# Tuning a minibinder against a bacterial nucleotidyltransferase domain-containing protein

Target sequence: MIDLEEQYISQVREILARHVPACEVRMFGSRVRGTARKYSDIDLAIVGDGPLPDRTVAGLKEAFSESDIPYRVDVVDWRTISPEFRKVIEQQGFEVIGLRVSSQVEGKV

Starting binder sequence: SRSAEEAAIRALFDLYQRLKDAYFAAEFDPNETRRERRRRWYAEEAANGFSFRTLFQRLLSLLTRAVRLLEAAQ

This is the structural model for those sequences.
């Protein structure tokens, strides 16, 4: 269960759909683990086919900064974080929030 | 053991999350709008290259290595 207001979940999904429509996006951290505080970050791992271009990550950060979301959104590239960090996310748990390819029956490419 | 390593990693991850949240809460300015605060956070991260994530990944690597060395000693 994601501890985040529905209006902000919707905004996160809209931004992800514009910038990384082909990627599964995993929310992790305190808002998934039930330990969130008032201003806890939104922690997102973007799962692409390979490392994300720098401009893609920058575009995501800019879009979140211009949004109405009152919390910091921390974006990591699943393919470039350490194996230990990936293992932590898998073991602690995540919720899929930006889903295009992995939950869709038909591949789009 | 693997159980001890998993517990230590979980504790480190919890600590990292708490420290990150406390740092950004400590920079809370009631005279900033939400938009202004977010722009400041992202601009500082972009300009300075600072990342709690990088610190956490280094600490996690060191913790994992330390546990493996202790297990190899016995």
């Amino acid at each position: 269960m994601i501890d985040l207001e529905e209006q902000y979940i919707s905004q996160v999904r809209e931004i992800l759909a514009r910038h990384v429509p082909a990627c599964e996006v995993r929310m992790f951290g305190s808002r998934v683990r039930g330990t969130a505080r008032k201003y806890s970050d939104i922690d997102l791992a973007i799962v692409g086919d390979g490392p994300l271009p720098d401009r893609t990550v920058a575009g995501l950060k800019e879009a979140f900064s211009e949004s109405d979301i009152p919390y910091r959104v921390d974006v990591v590239d699943w393919r470039t974080i350490s194996p230990e960090f990936r293992k932590v996310i898998e073991q602690q748990g995540f919720e899929v929030i930006g889903l295009r390819v992995s939950s869709q029956v038909e591949g789009k490419v | 053991s693997r159980s001890a390593e998993e517990a230590a990693i979980r504790a480190l991850f919890d600590l990292y999350q708490r420290l990150k949240d406390a740092y950004f809460a400590a920079e809370f300015d009631p005279n900033e709008t939400r938009r202004e605060r977010r722009r400041r956070w992202y601009a500082e991260e972009a300009a300075n290259g600072f990342s709690f994530r990088t610190l956490f990944q280094r600490l996690l690597s060191l913790l994992t290595r330390a546990v493996r060395l202790l297990e190899a000693a016995q």

The structures and effects described here are computed predictions, plausible but not verified by measurement.

## 1. K20→E + R38→S + L60→H

Would K20→E + R38→S + L60→H hurt how this binder sticks to the target?

Prediction: Yes, it should hurt badly.

In the starting binder, K20 forms salt bridges with target D41, D43 and D74, R38 hydrogen-bonds to the target backbone at F64, S67 and I69, and L60 rests against target E84 and V88. The variant cannot be placed reliably on the target. Glutamate facing an acidic cluster is a likely problem, though any of the mutations could contribute. The starting design stays.

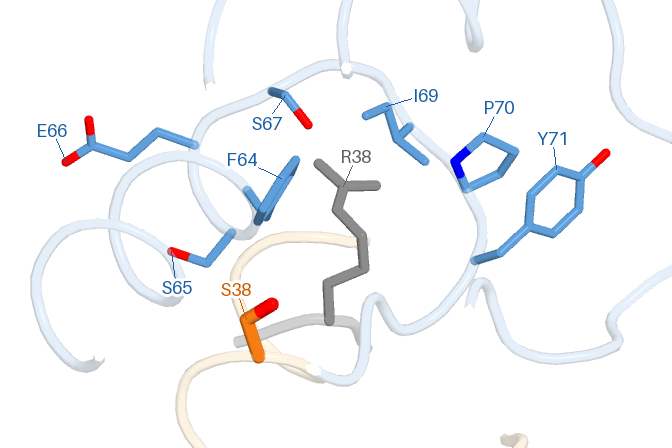
R38→S near target F64, S67 and I69, with the old side chain gray, the new one orange and target residues blue. In every panel, a dashed line is a polar contact in that particular model; only those that persist from model to model count as bonds in the text.

## 2. R10→L + R35→K

Is the R10→L + R35→K variant a stronger binder than the starting design, or a weaker one?

Prediction: Neither; it should bind about equally well.

Binder L10 lies against target Q92 as arginine did. Binder K35 keeps the salt bridge to target E66 but loses the hydrogen bond to its backbone, which seems dispensable. Neither mutation is kept.

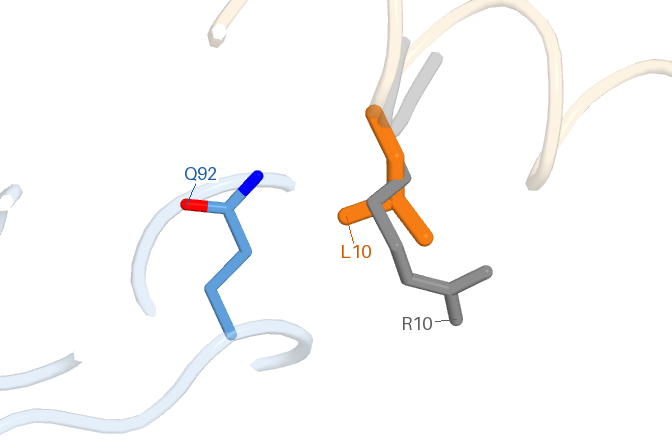
R10→L beside target Q92.

## 3. F24→W

What happens to binding when the binder carries F24→W?

Prediction: Binding probably stays level.

Either aromatic side chain sits against target R72, so the larger ring appears to add nothing. The starting design remains the best so far.

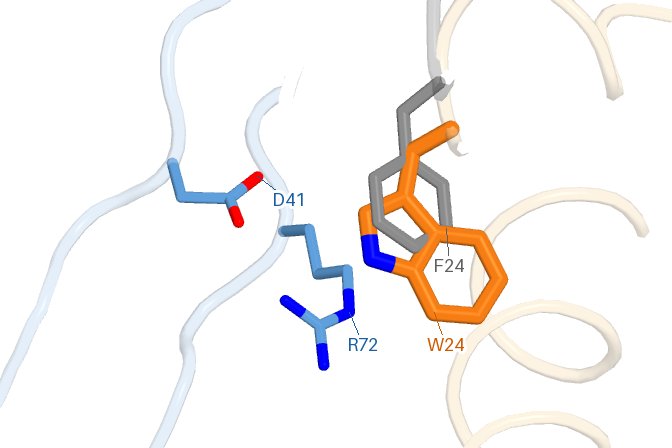
F24→W with target D41 and R72.

## 4. E6→D + Q17→L

Does E6→D + Q17→L make the binder less effective?

Prediction: No, probably more effective.

Both mutations sit in the binder's first helix. E6 only grazes target Q91, whereas D6 forms a salt bridge with target K87. Q17 skims target G29, S30 and D43, while L17 settles against G29, where the lack of a side chain may leave room for leucine. Either change could explain the gain, and both are carried forward.

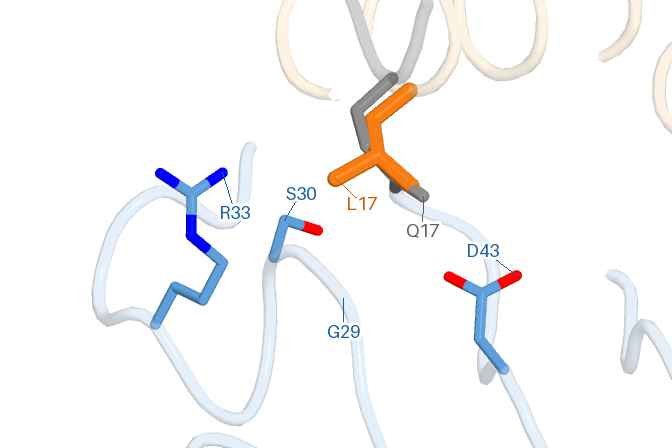
Q17→L among target G29, S30, R33 and D43.

## 5. D21→P + R35→I

Would D21→P + R35→I weaken the binder's hold?

Prediction: Yes, a large loss is expected.

Binder D21 hydrogen-bonds to target S40 and the backbone of D41, while binder R35 pairs with target E66. The variant has no dependable bound structure. Neither replacement side chain can make those polar contacts, and proline may also distort the first helix. Both mutations are dropped.

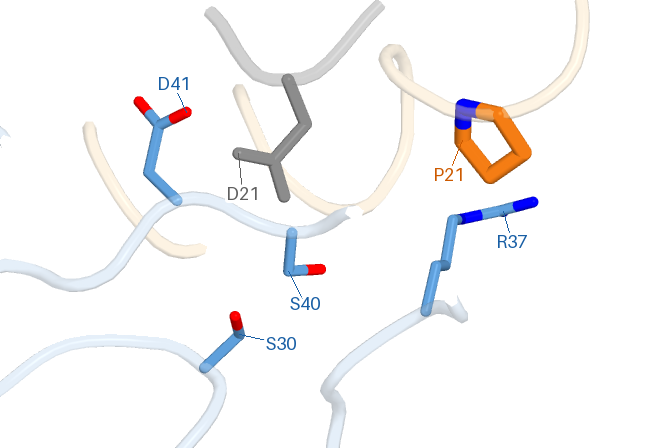
D21→P, with the variant overlaid on the earlier design's pose, near target S40 and D41.

## 6. D21→N + A25→G + S61→P

Is D21→N + A25→G + S61→P stronger or weaker than the best design so far?

Prediction: Likely weaker.

Binder N21 still reaches the target's D41 backbone but loses the hydrogen bond to S40, and binder R10 leaves target Q92. Binder G25 just brushes target Y39, and position 61 has no lasting contact either way. Glycine and proline both tend to destabilize helices, so the cost may lie partly in the binder's own fold. The variant is set aside.

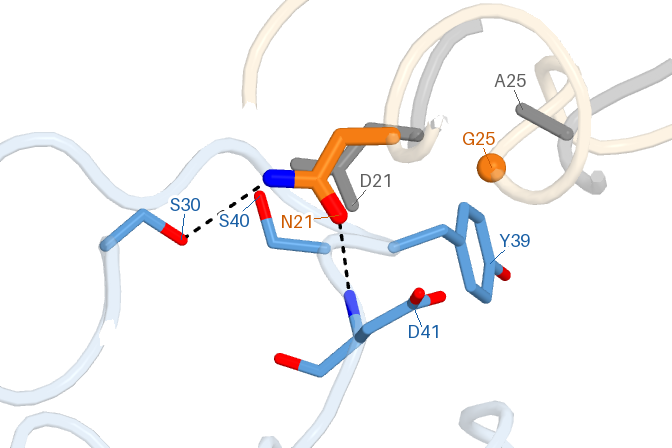
D21→N and A25→G near target S30, Y39, S40 and D41.

## 7. F24→V + R53→Q + T64→V

How does binding respond to F24→V + R53→Q + T64→V?

Prediction: It probably improves.

In the binder's third helix, R53 lies against target V76 and F85. Q53 keeps the V76 contact and hydrogen-bonds to target D74 and the V75 backbone, suggesting that an amide suits this strand. Binder V64 presses on target E84, which threonine only grazed, while V24 trades target R72 for light contact with Y39 and D41. No one mutation can claim the credit, and all three are kept.

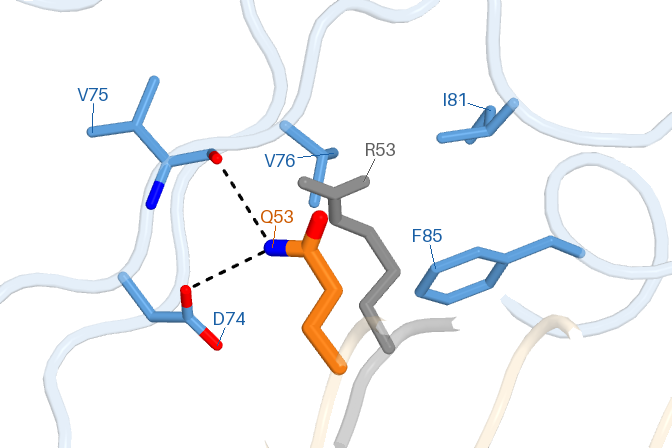
R53→Q with target D74, V75, V76 and F85.

## 8. Q57→L

Does Q57→L leave the binder less effective?

Prediction: Yes, likely less effective.

Q57, in the binder's third helix, touches target I81 and F85, but leucine reaches only F85. The salt bridge from binder E45 to target K61 also disappears. These losses alone may not explain the decline, but a greasier side chain is no automatic gain beside hydrophobic residues. Q57 stays.

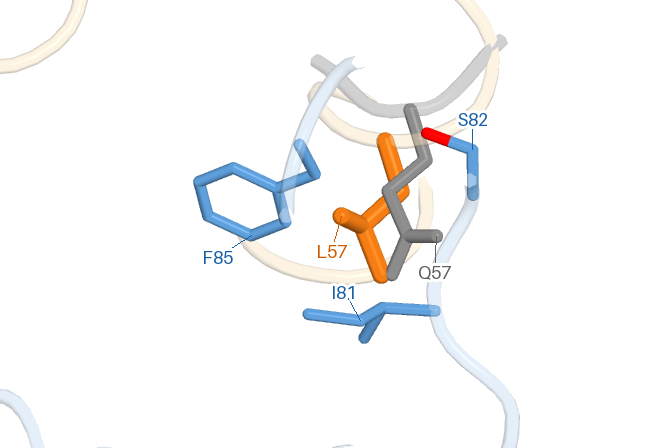
Q57→L beside target I81, S82 and F85.

## 9. D21→E + Q57→M

Would D21→E + Q57→M hurt binding?

Prediction: Yes, it is expected to hurt.

Binder E21 keeps the hydrogen bond to target S40 and adds one to S30, but no longer leans on target R37. Binder M57 touches target I81 and F85 just as glutamine does. The contacts offer no clear explanation, and neither mutation is kept.

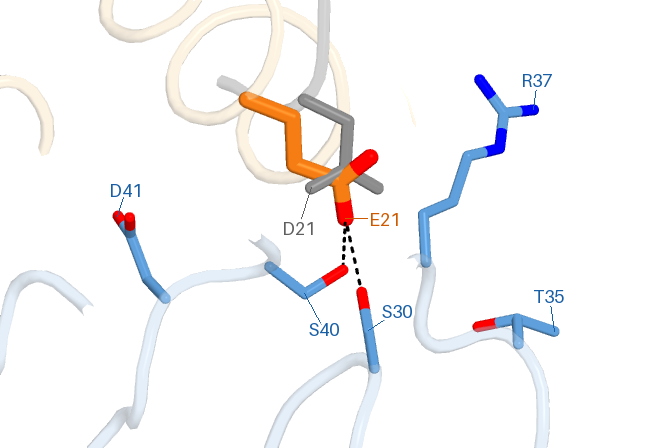
D21→E among target S30, R37 and S40.

## 10. W41→L

Is the W41→L variant stronger or weaker than the best design so far?

Prediction: Neither; the two should bind similarly.

In the binder's second helix, W41 touches target Y71 and R72. Leucine keeps only R72, but binder R38 picks up Y71, perhaps compensating. Binder E45 and Q57 lose target K61 and I81, respectively, which suggests that the same losses do not by themselves explain Q57→L. W41 stays.

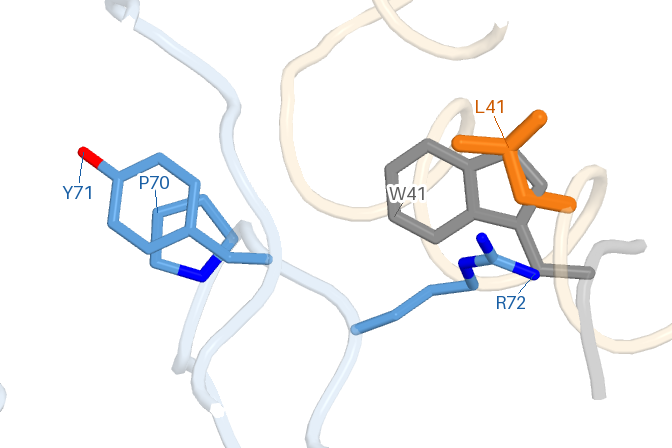
W41→L with target P70, Y71 and R72.

## 11. F28→P + Y42→E

What happens to binding with F28→P + Y42→E?

Prediction: Binding probably improves.

Y42, in the binder's second helix, rests on target S65 and hydrogen-bonds to the V73 backbone. E42 hydrogen-bonds to S65 instead. Binder position 28 makes no stable contact before or after, though proline might stiffen its loop. Among other shifts, binder R34 gains target Y39 and binder R10 regains target Q92. The two mutations' effects cannot be separated, and both are carried forward.

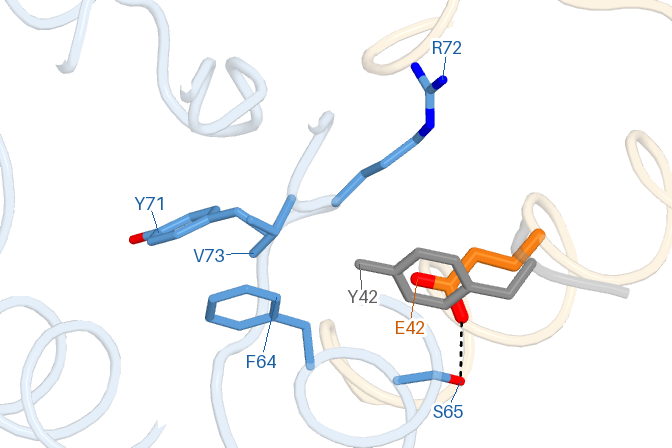
Y42→E near target S65, R72 and V73.

## 12. R10→L

Does R10→L on its own make the binder less effective?

Prediction: No, probably just as effective.

Arginine and leucine both lie against target Q92, so this first-helix position does not seem to need a positive charge. R10 stays.

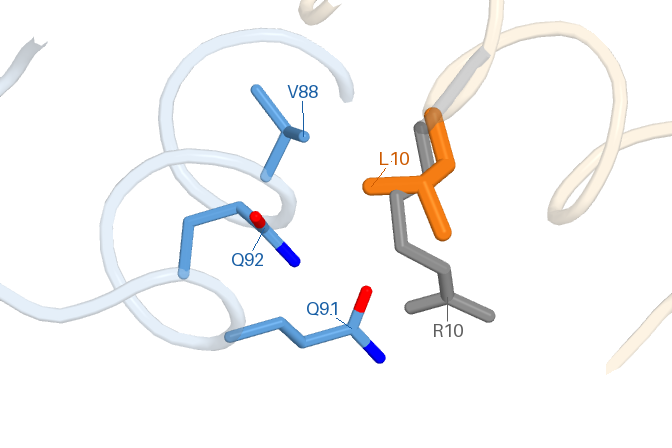
R10→L near target V88, Q91 and Q92.

## 13. R38→Q + F56→Y

Would R38→Q + F56→Y loosen the binder's grip?

Prediction: Yes, and probably by a lot.

Binder R38 hydrogen-bonds to the target backbone at S65, S67 and I69 and lies along P70, Y71 and R72. The shorter, neutral glutamine merely touches S65, and binder E42 loses its hydrogen bond there. Binder Y56 sits on target F85 as phenylalanine did. Losing arginine is the likelier cause, although it is not tested alone. Both mutations are dropped.

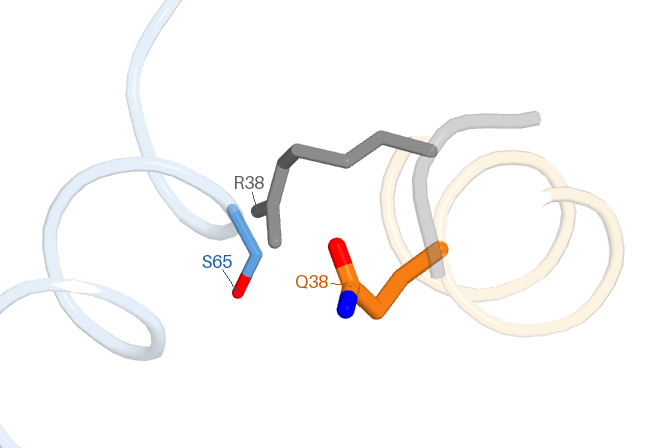
R38→Q beside target S65, with the old binder overlaid on the new pose.

## 14. R10→K + F13→L

Which better describes R10→K + F13→L: stronger than the best design so far, or weaker?

Prediction: Likely much weaker.

F13, in the binder's first helix, spans target F28, V88 and Q92, and the smaller leucine no longer reaches F28. Binder position 10 leaves target Q92, and its lysine sits near the similarly charged target R33. Lost aromatic packing and charge repulsion may both contribute. Binder Q53 also loses its hydrogen bond to target D74. Neither mutation is kept.

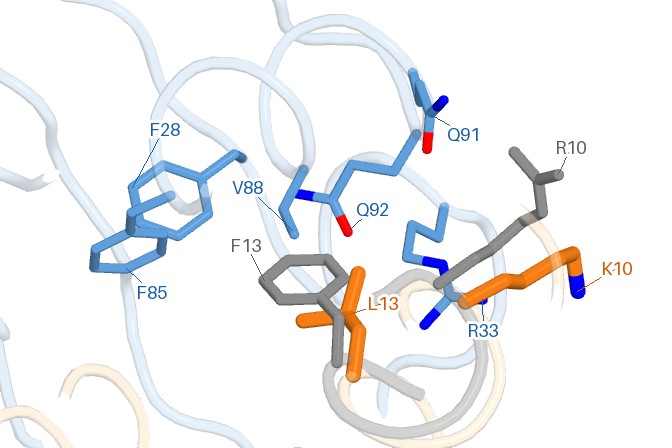
F13→L and R10→K with target F28, R33, V88 and Q92.

## 15. V24→W + Q53→K + S61→P

What does V24→W + Q53→K + S61→P do to binding?

Prediction: Binding probably deteriorates sharply.

Binder K53 swaps a hydrogen bond to target D74 for a salt bridge, which looks favorable. However, W24 only skims target Y39, where valine sat snugly, and binder R38 loses target P70 and Y71. Binder position 61 still has no steady partner, but proline could disrupt the third helix. Tryptophan at 24 is tolerated in variant 3, so the other mutations are likelier suspects. The variant is discarded.

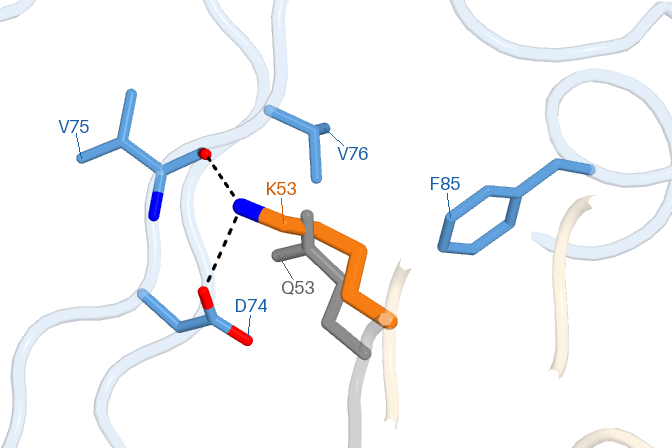
Q53→K with target D74, V75, V76 and F85.

## 16. D21→N + Q53→K

Does D21→N + Q53→K render the binder less effective?

Prediction: Yes, probably far less effective.

Binder N21 retains the hydrogen bonds to target S30 and S40 but lacks aspartate's charge. Binder K53 loses glutamine's bond to target D74 and, despite reaching the V75 backbone, sits near target K61. Unfavorable electrostatics at either site may be responsible. D21 and Q53 stay.

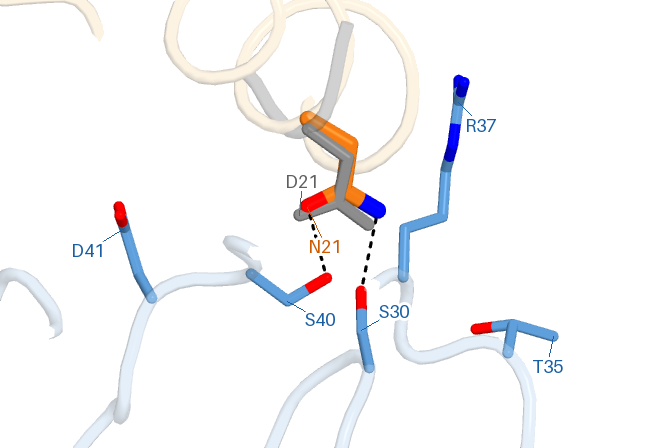
D21→N among target S30, R37 and S40.

## 17. A26→Q

Would A26→Q hurt how the binder sticks?

Prediction: No, it should actually help.

This binder loop position makes no lasting contact with the target as either residue. Binder D21 regains its contact with target R37, so the effect may be indirect, but the contacts do not settle it. The mutation is kept.

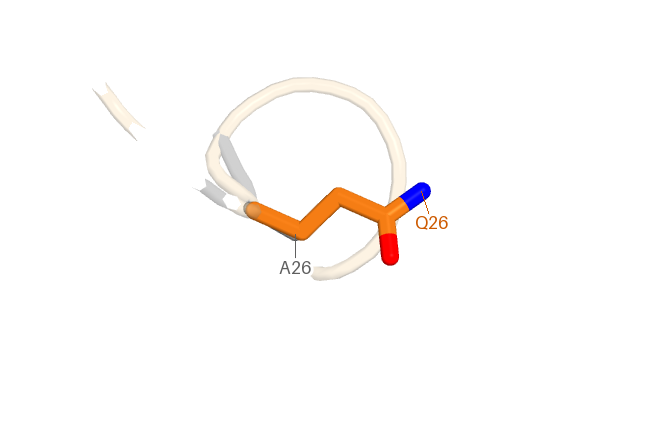
A26→Q, with no target residue close enough to draw.

## 18. D14→N + V24→A + R34→M

Is D14→N + V24→A + R34→M stronger or weaker than the best design so far?

Prediction: Likely weaker.

Binder N14 replaces a salt bridge to target R33 with hydrogen bonds to R33 and Q92. Binder A24 keeps target Y39 but loses R72. In the second helix, M34 still lies on target Y39 and P70, but gives up arginine's salt bridge to target E5 and hydrogen bond to Y71. The lost charge pairs are a plausible cause, and the variant is not kept.

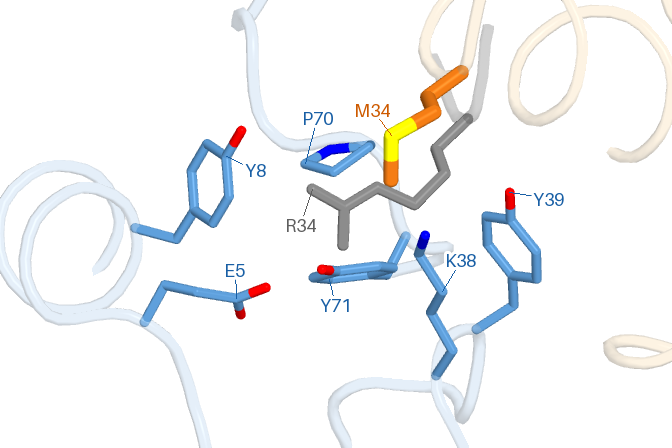
R34→M near target E5, Y39, P70 and Y71.

## The resulting design

The best design overall is variant 17, which carries E6→D + Q17→L + F24→V + A26→Q + F28→P + Y42→E + R53→Q + T64→V. It is predicted to bind far better than the start, with a confidently modelled interface.

Final binder sequence: SRSAEDAAIRALFDLYLRLKDAYVAQEPDPNETRRERRRRWEAEEAANGFSFQTLFQRLLSLLVRAVRLLEAAQ

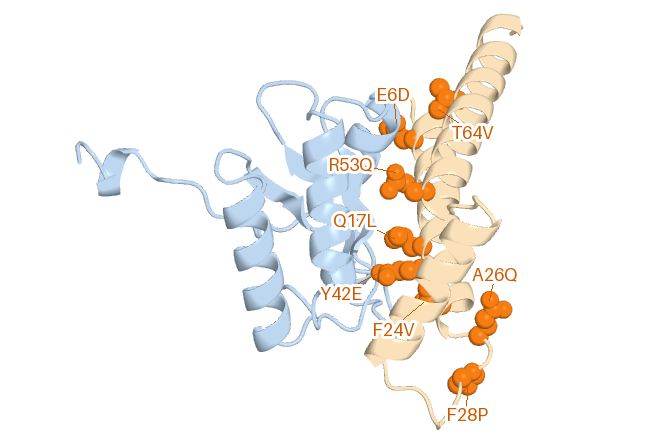
The final complex, with the target pale blue, the binder pale orange and side chains that differ from the start as orange spheres.

## What this target wants from a binder

The predictions favor matched charges. Binder K20 faces target D41, D43 and D74, while binder D6, D14 and R34 pair with target K87, R33 and E5, respectively. They also favor well-placed hydrogen bonds: arginine at 38 for the target backbone at S65, S67 and I69, aspartate at 21 for target S30 and S40, glutamate at 42 for target S65, and glutamine at 53 for target D74 and V75.

For packing, they favor an aromatic ring at binder position 13 against target F28 and V88, leucine at 17 over target G29, and binder F56, Q57, L60 and V64 around target E84 and F85. Binder positions 10 and 41 tolerate leucine, and glutamine at 26 appears to help indirectly.

The predictions argue against proline or glycine within the helices, changing the charges at 20, 21 and 38, shrinking F13, and placing lysine at 53 or leucine at 57. Most of these preferences come from combined mutations, so each position's share remains an inference.